The target was the outer kinetochore protein DAD2 from Fusarium.

Target sequence: MTPQDTSKTVNSLTIEIGLLKEDIEKQNARLLASKALLEEIMDIIRITTKTADLFKRQSINAESVWASFWGILKECDESIFEMDSVGSGDI

Starting minibinder sequence: PSDEQRVLMIALSIYRGYLNFVLENYPGLSPSLKSEAYETIRAINIAIRTGASASELRRLKKRVKSLIRKIIREAEENEKKAKKKKKRR

The predicted pose of the binder on its target:
């Protein structure tokens, strides 16, 4: 292997390492975002439970509280799923 | 938008739904909290429409969660007042 061949190989590997580092950073950012979303979902469940209990004690329809939040959450999930399906086909 | 922005916009949409539900279904909400809820919903709508930065979305999230705590606290206080009034009659 000539010095020139080694230099081309090192240059190619350097470029590939840079691209892989960029991909890792993107995946890490996505993982952190997913974790943050799960934390928000846990918070909304806690808030919804508290509100449902409170409305039930005041004779306000508590099922309507849960139905409203689950409907919004389901709509958001469908939007995320649809975007991911298109993105997956594009990768 | 960034992944953080997308997550924050989803979270804000859920909290907006909560505020709309309370405004429509809880008559005991004080005029001051009612006004704050409408202004917060408006701020969320503008932030999502204009693609606000992650920093701005984080501040708005803190604002809306603080408002939700105030709403729950007021509803608890109203329940206690109603129980005391009933007991004295």
């Amino acid at each position: 292997m000539t010095p020139q061949d080694t230099s081309k190989t090192v240059n190619s590997l350097t470029i590939e390492i840079g691209l892989l580092k960029e991909d890792i950073e993107k995946q890490n950012a996505r993982l952190l975002a997913s974790k943050a979303l799960l934390e928000e979902i846990m918070d909304i469940i806690r808030i919804t439970t508290k509100t449902a209990d409170l409305f039930k004690r005041q004779s306000i329809n508590a099922e309507s509280v849960w139905a409203s939040f689950w409907g919004i959450l389901k709509e958001c999930d469908e939007s995320i799923f649809e975007m991911d399906s298109v993105g997956s086909g594009d990768i | 938008p960034s992944d953080e922005q997308r997550v924050l916009m989803i979270a804000l949409s859920i909290y907006r739904g909560y505020l709309n539900f309370v405004l429509e279904n809880y008559p005991g909400l004080s005029p001051s909290l009612k006004s704050e809820a409408y202004e917060t919903i408006r701020a969320i709508n503008i932030a999502i429409r204009t693609g606000a930065s992650a920093s701005e979305l984080r501040r708005l999230k803190k604002r809306v969660k603080s408002l939700i705590r105030k709403i729950i606290r007021e509803a608890e206080e109203n329940e206690k007042k109603a129980k005391k009034k009933k007991k004295r009659r």

All structures and changes in binding described here came from computation, not from experiment.

## Step 1: D3Y+A82F

Binder D3, in the first helix, lay against target R30, while A82, in the third, had no steady partner. With both replaced by aromatic residues, predicted affinity was essentially unchanged, and the starting design was kept. Y3 reached target A33 and M83 as well as R30, but F82 found no lasting contact.

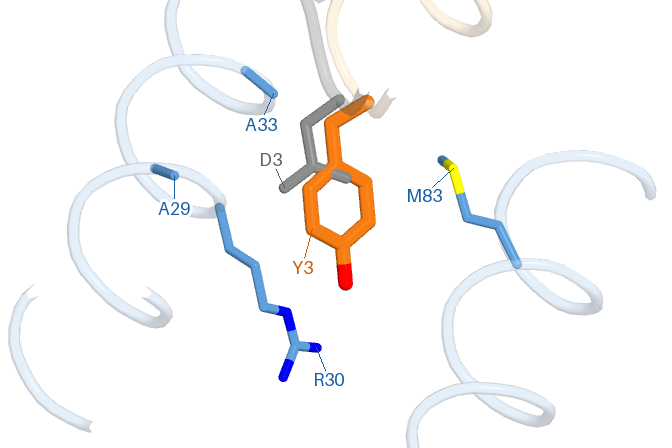
D3Y near target A29, R30, A33 and M83, with the old side chain gray, the new one orange and target residues blue. The close-ups each come from a single predicted structure, whose polar contacts are dashed; the description keeps to bonds found in a majority of the models.

## Step 2: D3Q+N25D

Binder D3 again started against target R30, and N25 only grazed target I60. The variant was expected to bind about as well as the start and was set aside. Q3 rested on target A33 instead, and D25 remained marginal, suggesting that neither position contributed much in this design.

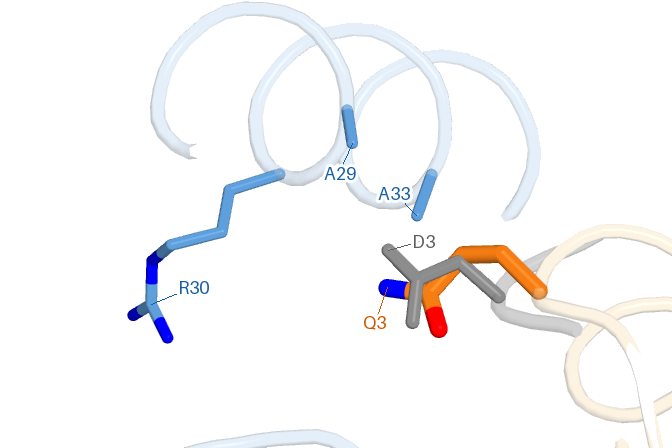
D3Q near target A29, R30 and A33.

## Step 3: V7R+Y18I+K65R

Binder V7 sat against target A33, A36 and L37. Y18 touched target I47 and hydrogen-bonded to T51, and K65 formed salt bridges with target E40 and D43. Predicted affinity decreased sharply. The complex could not be modelled reliably, but a long, charged arginine in a nonpolar patch and the missing tyrosine were both plausible causes.

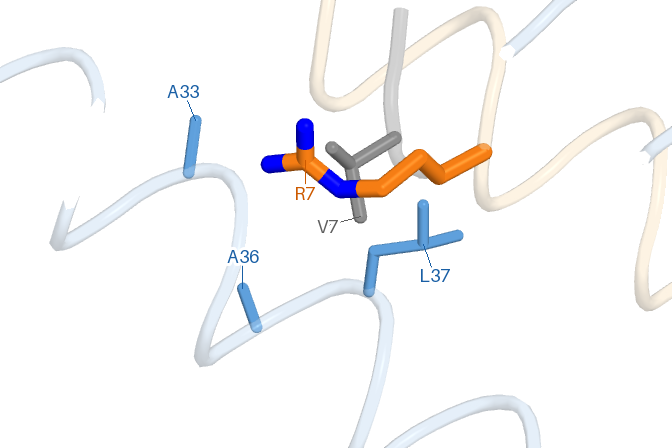
V7R near target A33, A36 and L37.

## Step 4: E4R+A75R+E76D

Binder E4 brushed target A33, the backbone of A75 hydrogen-bonded to target Q58, and E76 paired with target K50 while touching L54. This variant was expected to be a much weaker binder. Its placement was uncertain, although the added positive charge may have suited the neighborhood of target K50 and R57 poorly.

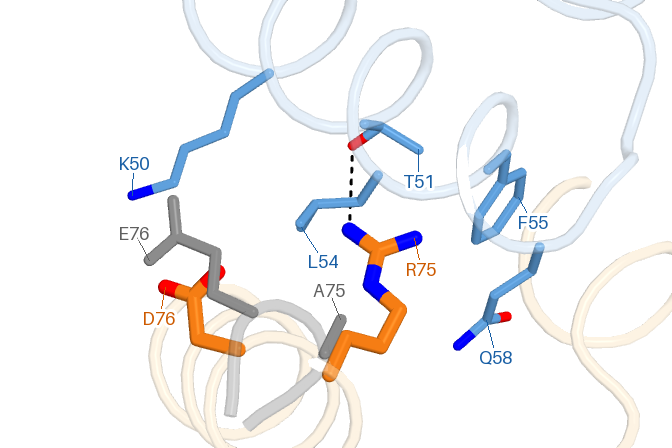
A75R and E76D near target K50, L54, F55 and Q58.

## Step 5: I14V+E79D

Binder I14 contacted target I44, I72 and C76, while E79 lay along target R57 and Q58, forming a salt bridge with R57. Shortening both left predicted affinity about level, and the start remained the best design so far. V14 lost C76 but kept both isoleucines, and D79 preserved the bridge, which probably explained the tolerance.

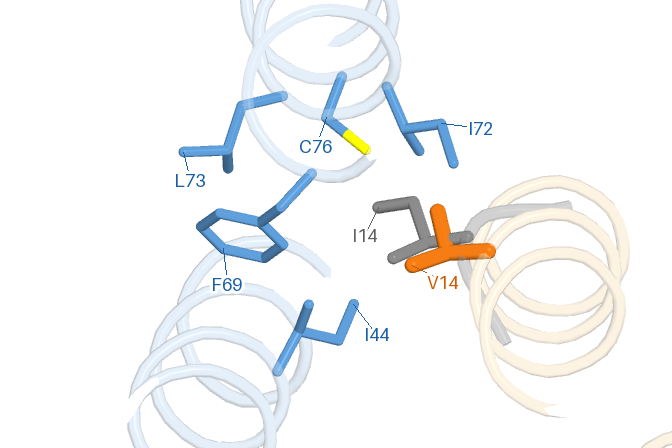
I14V near target I44, I72 and C76.

## Step 6: Y18F+E76R+E79D

Binder Y18 hydrogen-bonded to target T51, while E76 and E79 paired with target K50 and R57. The replacements decreased predicted affinity, and no dependable arrangement emerged. Phenylalanine lacked the hydroxyl for T51, and arginine would have faced K50 with a like charge, so either could have been costly.

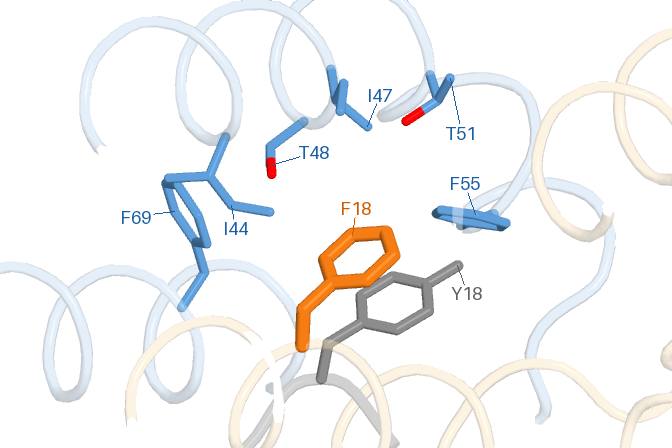
Y18F near target I44, I47, T48 and T51.

## Step 7: R6M+K65N+E76D

Binder R6 leaned on target M83, K65 bridged to target E40 and D43, and E76 bridged to target K50. A weaker binder was expected from this combination. The modelled complex was too uncertain to interpret, though neutral asparagine could not have maintained the salt bridges of K65.

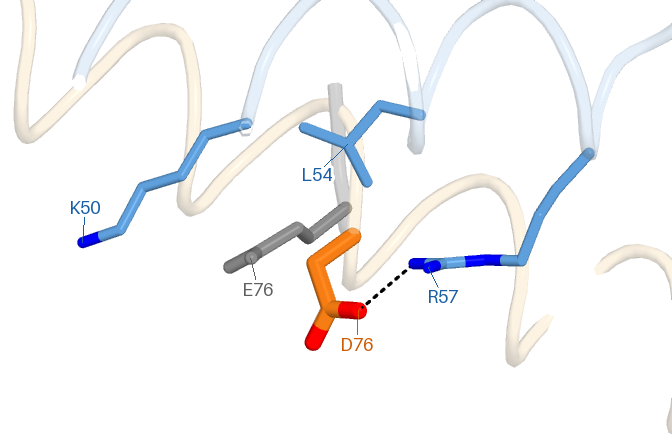
E76D near target K50, L54 and R57.

## Step 8: I10K+E79D

Binder I10 touched target L37 and C76, and E79 paired with target R57. Predicted affinity increased, making this the best design so far. K10 kept L37, reached target S79 and formed a salt bridge with target E82, while D79 held R57 and touched L54. Lysine probably fitted because its hydrocarbon stem could cover leucine while its tip reached an acid, although it was never tested alone.

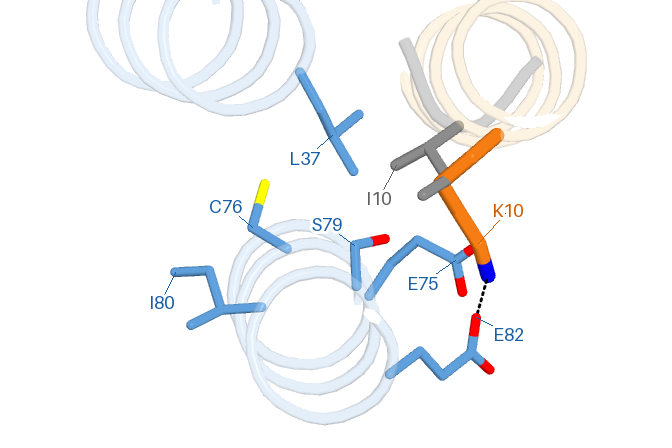
I10K near target L37, C76, S79 and E82.

## Step 9: Y18L+F21V+D79N

Binder Y18 now lay against target I44, I47, T48 and T51, and F21 against target T51, A52, F55, V65, S68 and I72. D79 paired with target R57. Predicted affinity decreased. L18 moved to target F69 and I72, V21 touched only target S68 and F69, and N79 traded the salt bridge for a hydrogen bond to Q58. The smaller side chains probably filled the surface less well than the rings.

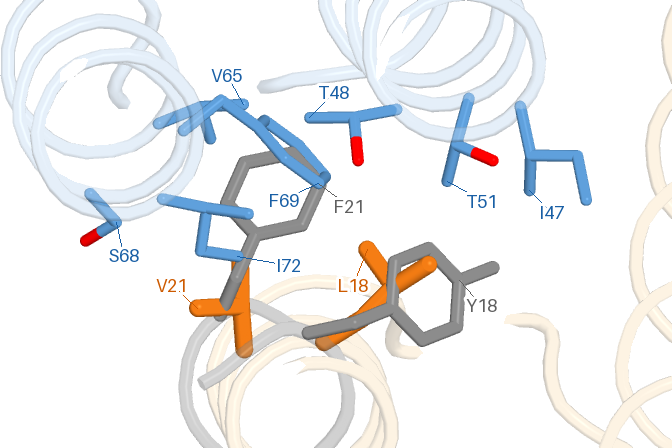
F21V and Y18L near target I47, T51, S68, F69 and I72.

## Step 10: N25F+Y26F+K61N+E76Q

Binder N25 hydrogen-bonded to target S64 and S68, and the loop residue Y26 to target Q58. K61 and E76 formed salt bridges with target E40 and K50. The result was expected to be a far weaker binder. Both phenylalanines still touched target F55, but all these polar links disappeared, and their combined loss was the likely cause.

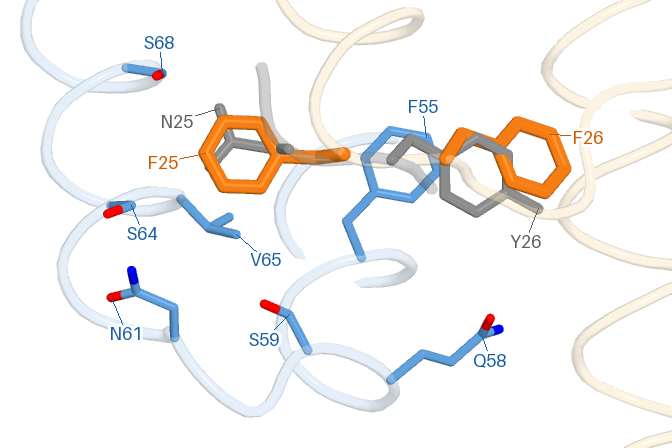
N25F and Y26F near target F55, Q58, S64 and S68.

## Step 11: D3Y+V7S+A82F+K83Q

Binder D3 skimmed target A29 and A33, and V7 contacted target A33, A36 and L37. A82 had no steady partner, and K83 sat near the like charge of target R57. The variant was expected to be a stronger binder and became the best design so far.

Y3 rested on target A29 and R30, and F82 on R57 and Q58. S7 and Q83 hydrogen-bonded to the backbones of target A33 and R57, respectively. Since D3Y+A82F had made little difference in step 1, the new bonds and relieved repulsion may have mattered, but the design had changed in between.

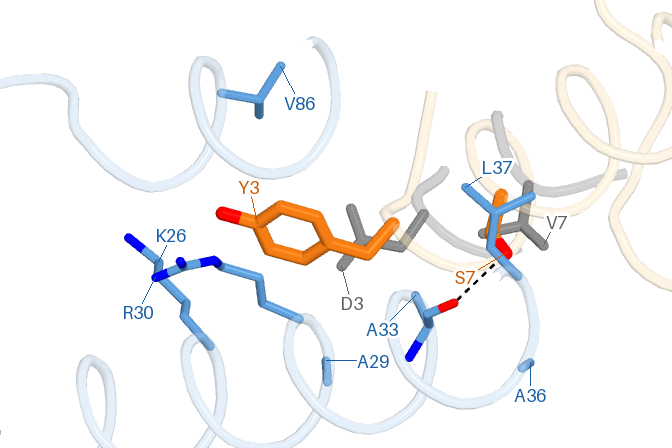
V7S and D3Y near target A29, R30, A33 and L37.

## Step 12: N25Q+I68S+N78D

Binder N25 bonded to target S64 and S68, I68 lay against target I47, and N78 grazed target Q58. These replacements decreased predicted affinity. Q25 kept both hydrogen bonds and D78 stayed peripheral, but the serine at binder position 68 scarcely reached I47. Lost nonpolar contact, there and at binder I14 and Y18, was a possible explanation.

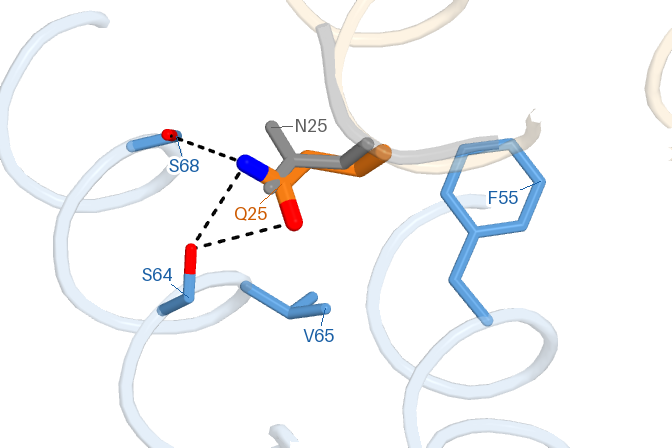
N25Q near target F55, S64, V65 and S68.

## Step 13: I14L+G17S

Binder I14 contacted target I41, I44, E75 and C76, while G17 hardly met target I72. Predicted affinity held steady, and the pair was not kept. L14 retained the same partners. S17 gained a hydrogen bond to target E75 as binder S13 lost its own, perhaps an even exchange.

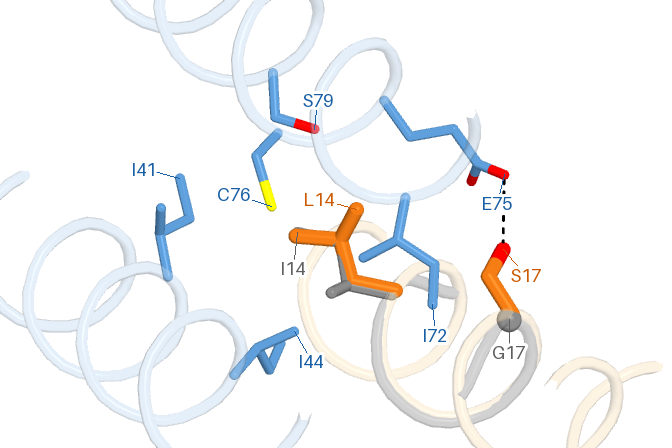
I14L and G17S near target I41, I44, E75 and C76.

## Step 14: S13Y+I14F+Q83Y

Binder S13 hydrogen-bonded to target E75, I14 sat among target I41, I44 and C76, and Q83 bonded to the backbone of target R57. Predicted affinity decreased greatly. The binder shifted, Y13 and Y83 had no stable partners, and F14 touched target I44 and F69. The rings may have been too bulky for the original fit.

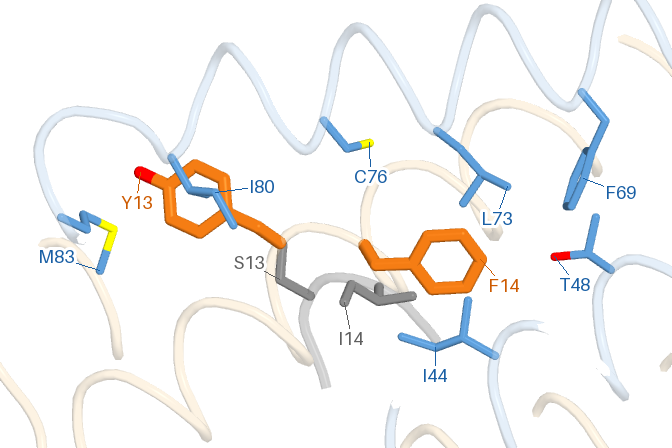
I14F and S13Y near target I44, F69 and C76.

## Step 15: R6M+E76L+D79E

Binder R6 now lacked a steady contact, while E76 and D79 paired with target K50 and R57 and both touched L54. Expected binding was much the same, so the step 11 design stayed. Both salt bridges vanished, but L76 and E79 still covered L54, and M6 reached target V86. Nonpolar contact may have offset the lost charge pairs.

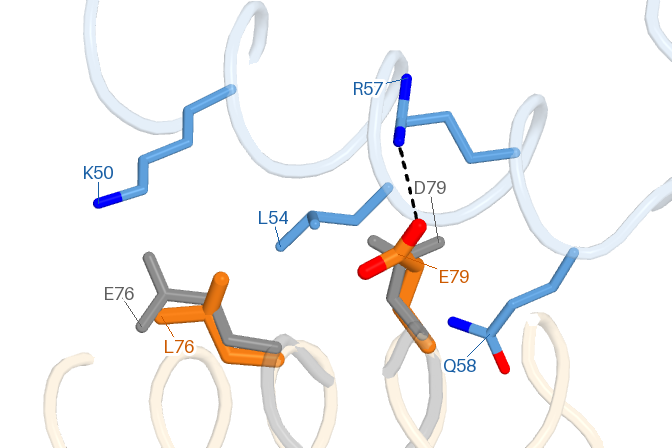
D79E and E76L near target K50, L54, R57 and Q58.

## Step 16: Y3I+Y18V+N25Q+E76S

Binder Y3 touched target A29 and R30, and Y18 spanned target I44 to T51. N25 bonded to target S64 and S68, and E76 paired with target K50. The prediction was for a weaker binder. I3 kept only R30 and Q25 retained its bonds, while V18 touched only target I72 and S76 barely reached K50 or L54. Shrinking positions 18 and 76 probably removed useful contact.

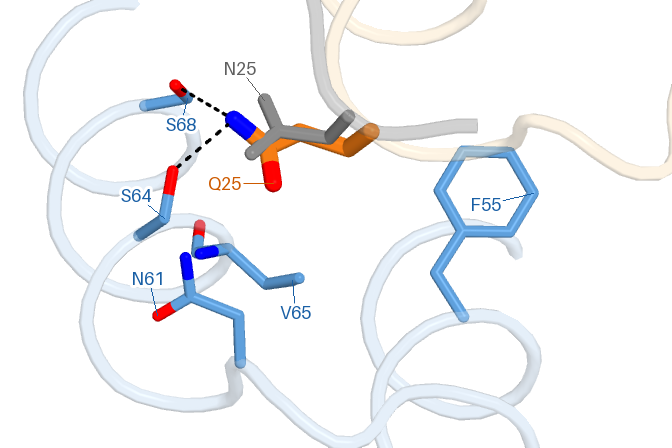
N25Q near target F55, S64, V65 and S68.

## Step 17: G17S+E39A+A75I

Binder G17 lay just within reach of target I72, and E39, in the second helix, had no steady partner. A75 touched target L54 and bonded through its backbone to Q58. Predicted affinity increased, and all three replacements were carried forward. S17 hydrogen-bonded to target E75, A39 stayed out of contact, and I75 added target F55. The larger nonpolar side chain plausibly helped, though its effect was not isolated.

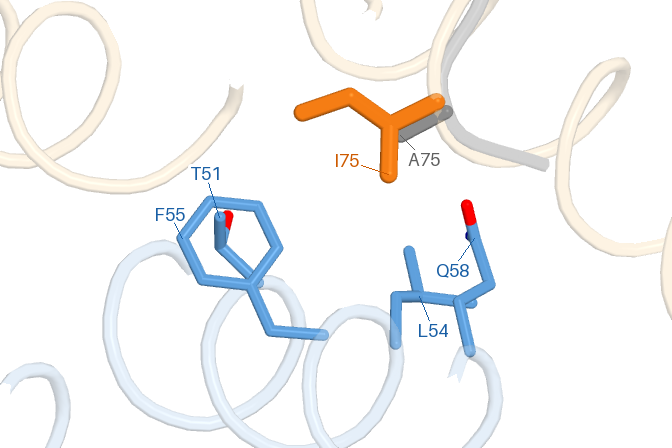
A75I near target L54, F55 and Q58.

## Step 18: I14L+Y38R

Binder I14 contacted target I41, I44, E75 and C76, whereas Y38 made no lasting contact. Predicted affinity barely moved, and the variant was not adopted. L14 again kept the same partners and R38 found none, consistent with a conservative replacement paired with one outside the interface.

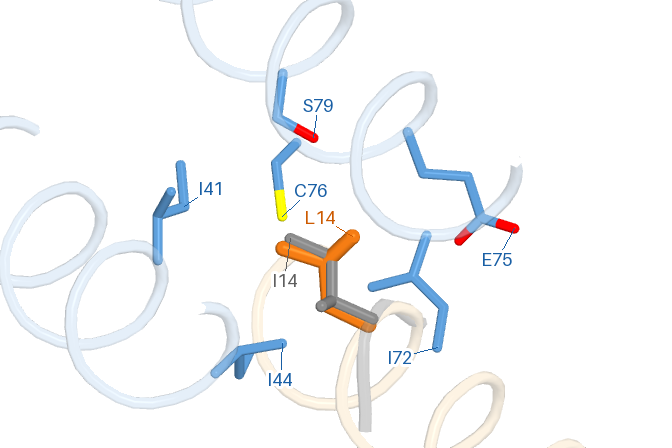
I14L near target I41, I44, E75 and C76.

## What the predictions favored

The best design overall came from step 17. It carried D3Y+V7S+I10K+G17S+E39A+A75I+E79D+A82F+K83Q and was expected to be a much stronger binder than the start.

Final sequence: PSYEQRSLMKALSIYRSYLNFVLENYPGLSPSLKSEAYATIRAINIAIRTGASASELRRLKKRVKSLIRKIIREIEENDKKFQKKKKRR

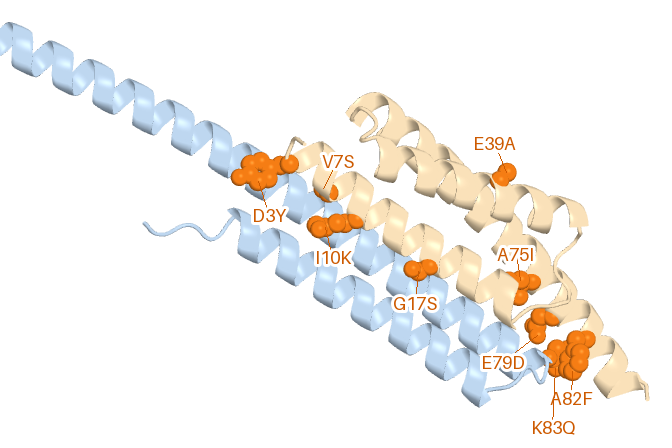
The final complex, with the target pale blue, the binder pale orange and side chains that differed from the start as orange spheres.

The predictions favored a nonpolar center, with binder Y18 and F21 covering the target surface around I44, T51 and F55. Every variant lacking Y18 had lower predicted affinity, although each carried other replacements. Binder position 14 accepted isoleucine, leucine or valine, while isoleucines at 68, 72 and 75 covered target I47, L54 and F55.

Around this center, the favored designs matched the target's charges, with binder K10 facing E82, K61 and K65 facing E40 and D43, and acids at 76 and 79 facing K50 and R57. Those two salt bridges seemed dispensable in a variant that kept L54 covered. Small or amide side chains at binder positions 7, 13, 17, 25 and 83, along with Y26, supplied hydrogen bonds, and aromatic residues at 3 and 82 covered the ends of the site.

The predictions disfavored combinations that shrank the central rings, put bulky aromatics at binder positions 13 and 14, stripped several polar links at once, or placed positive charge near target K50 and R57.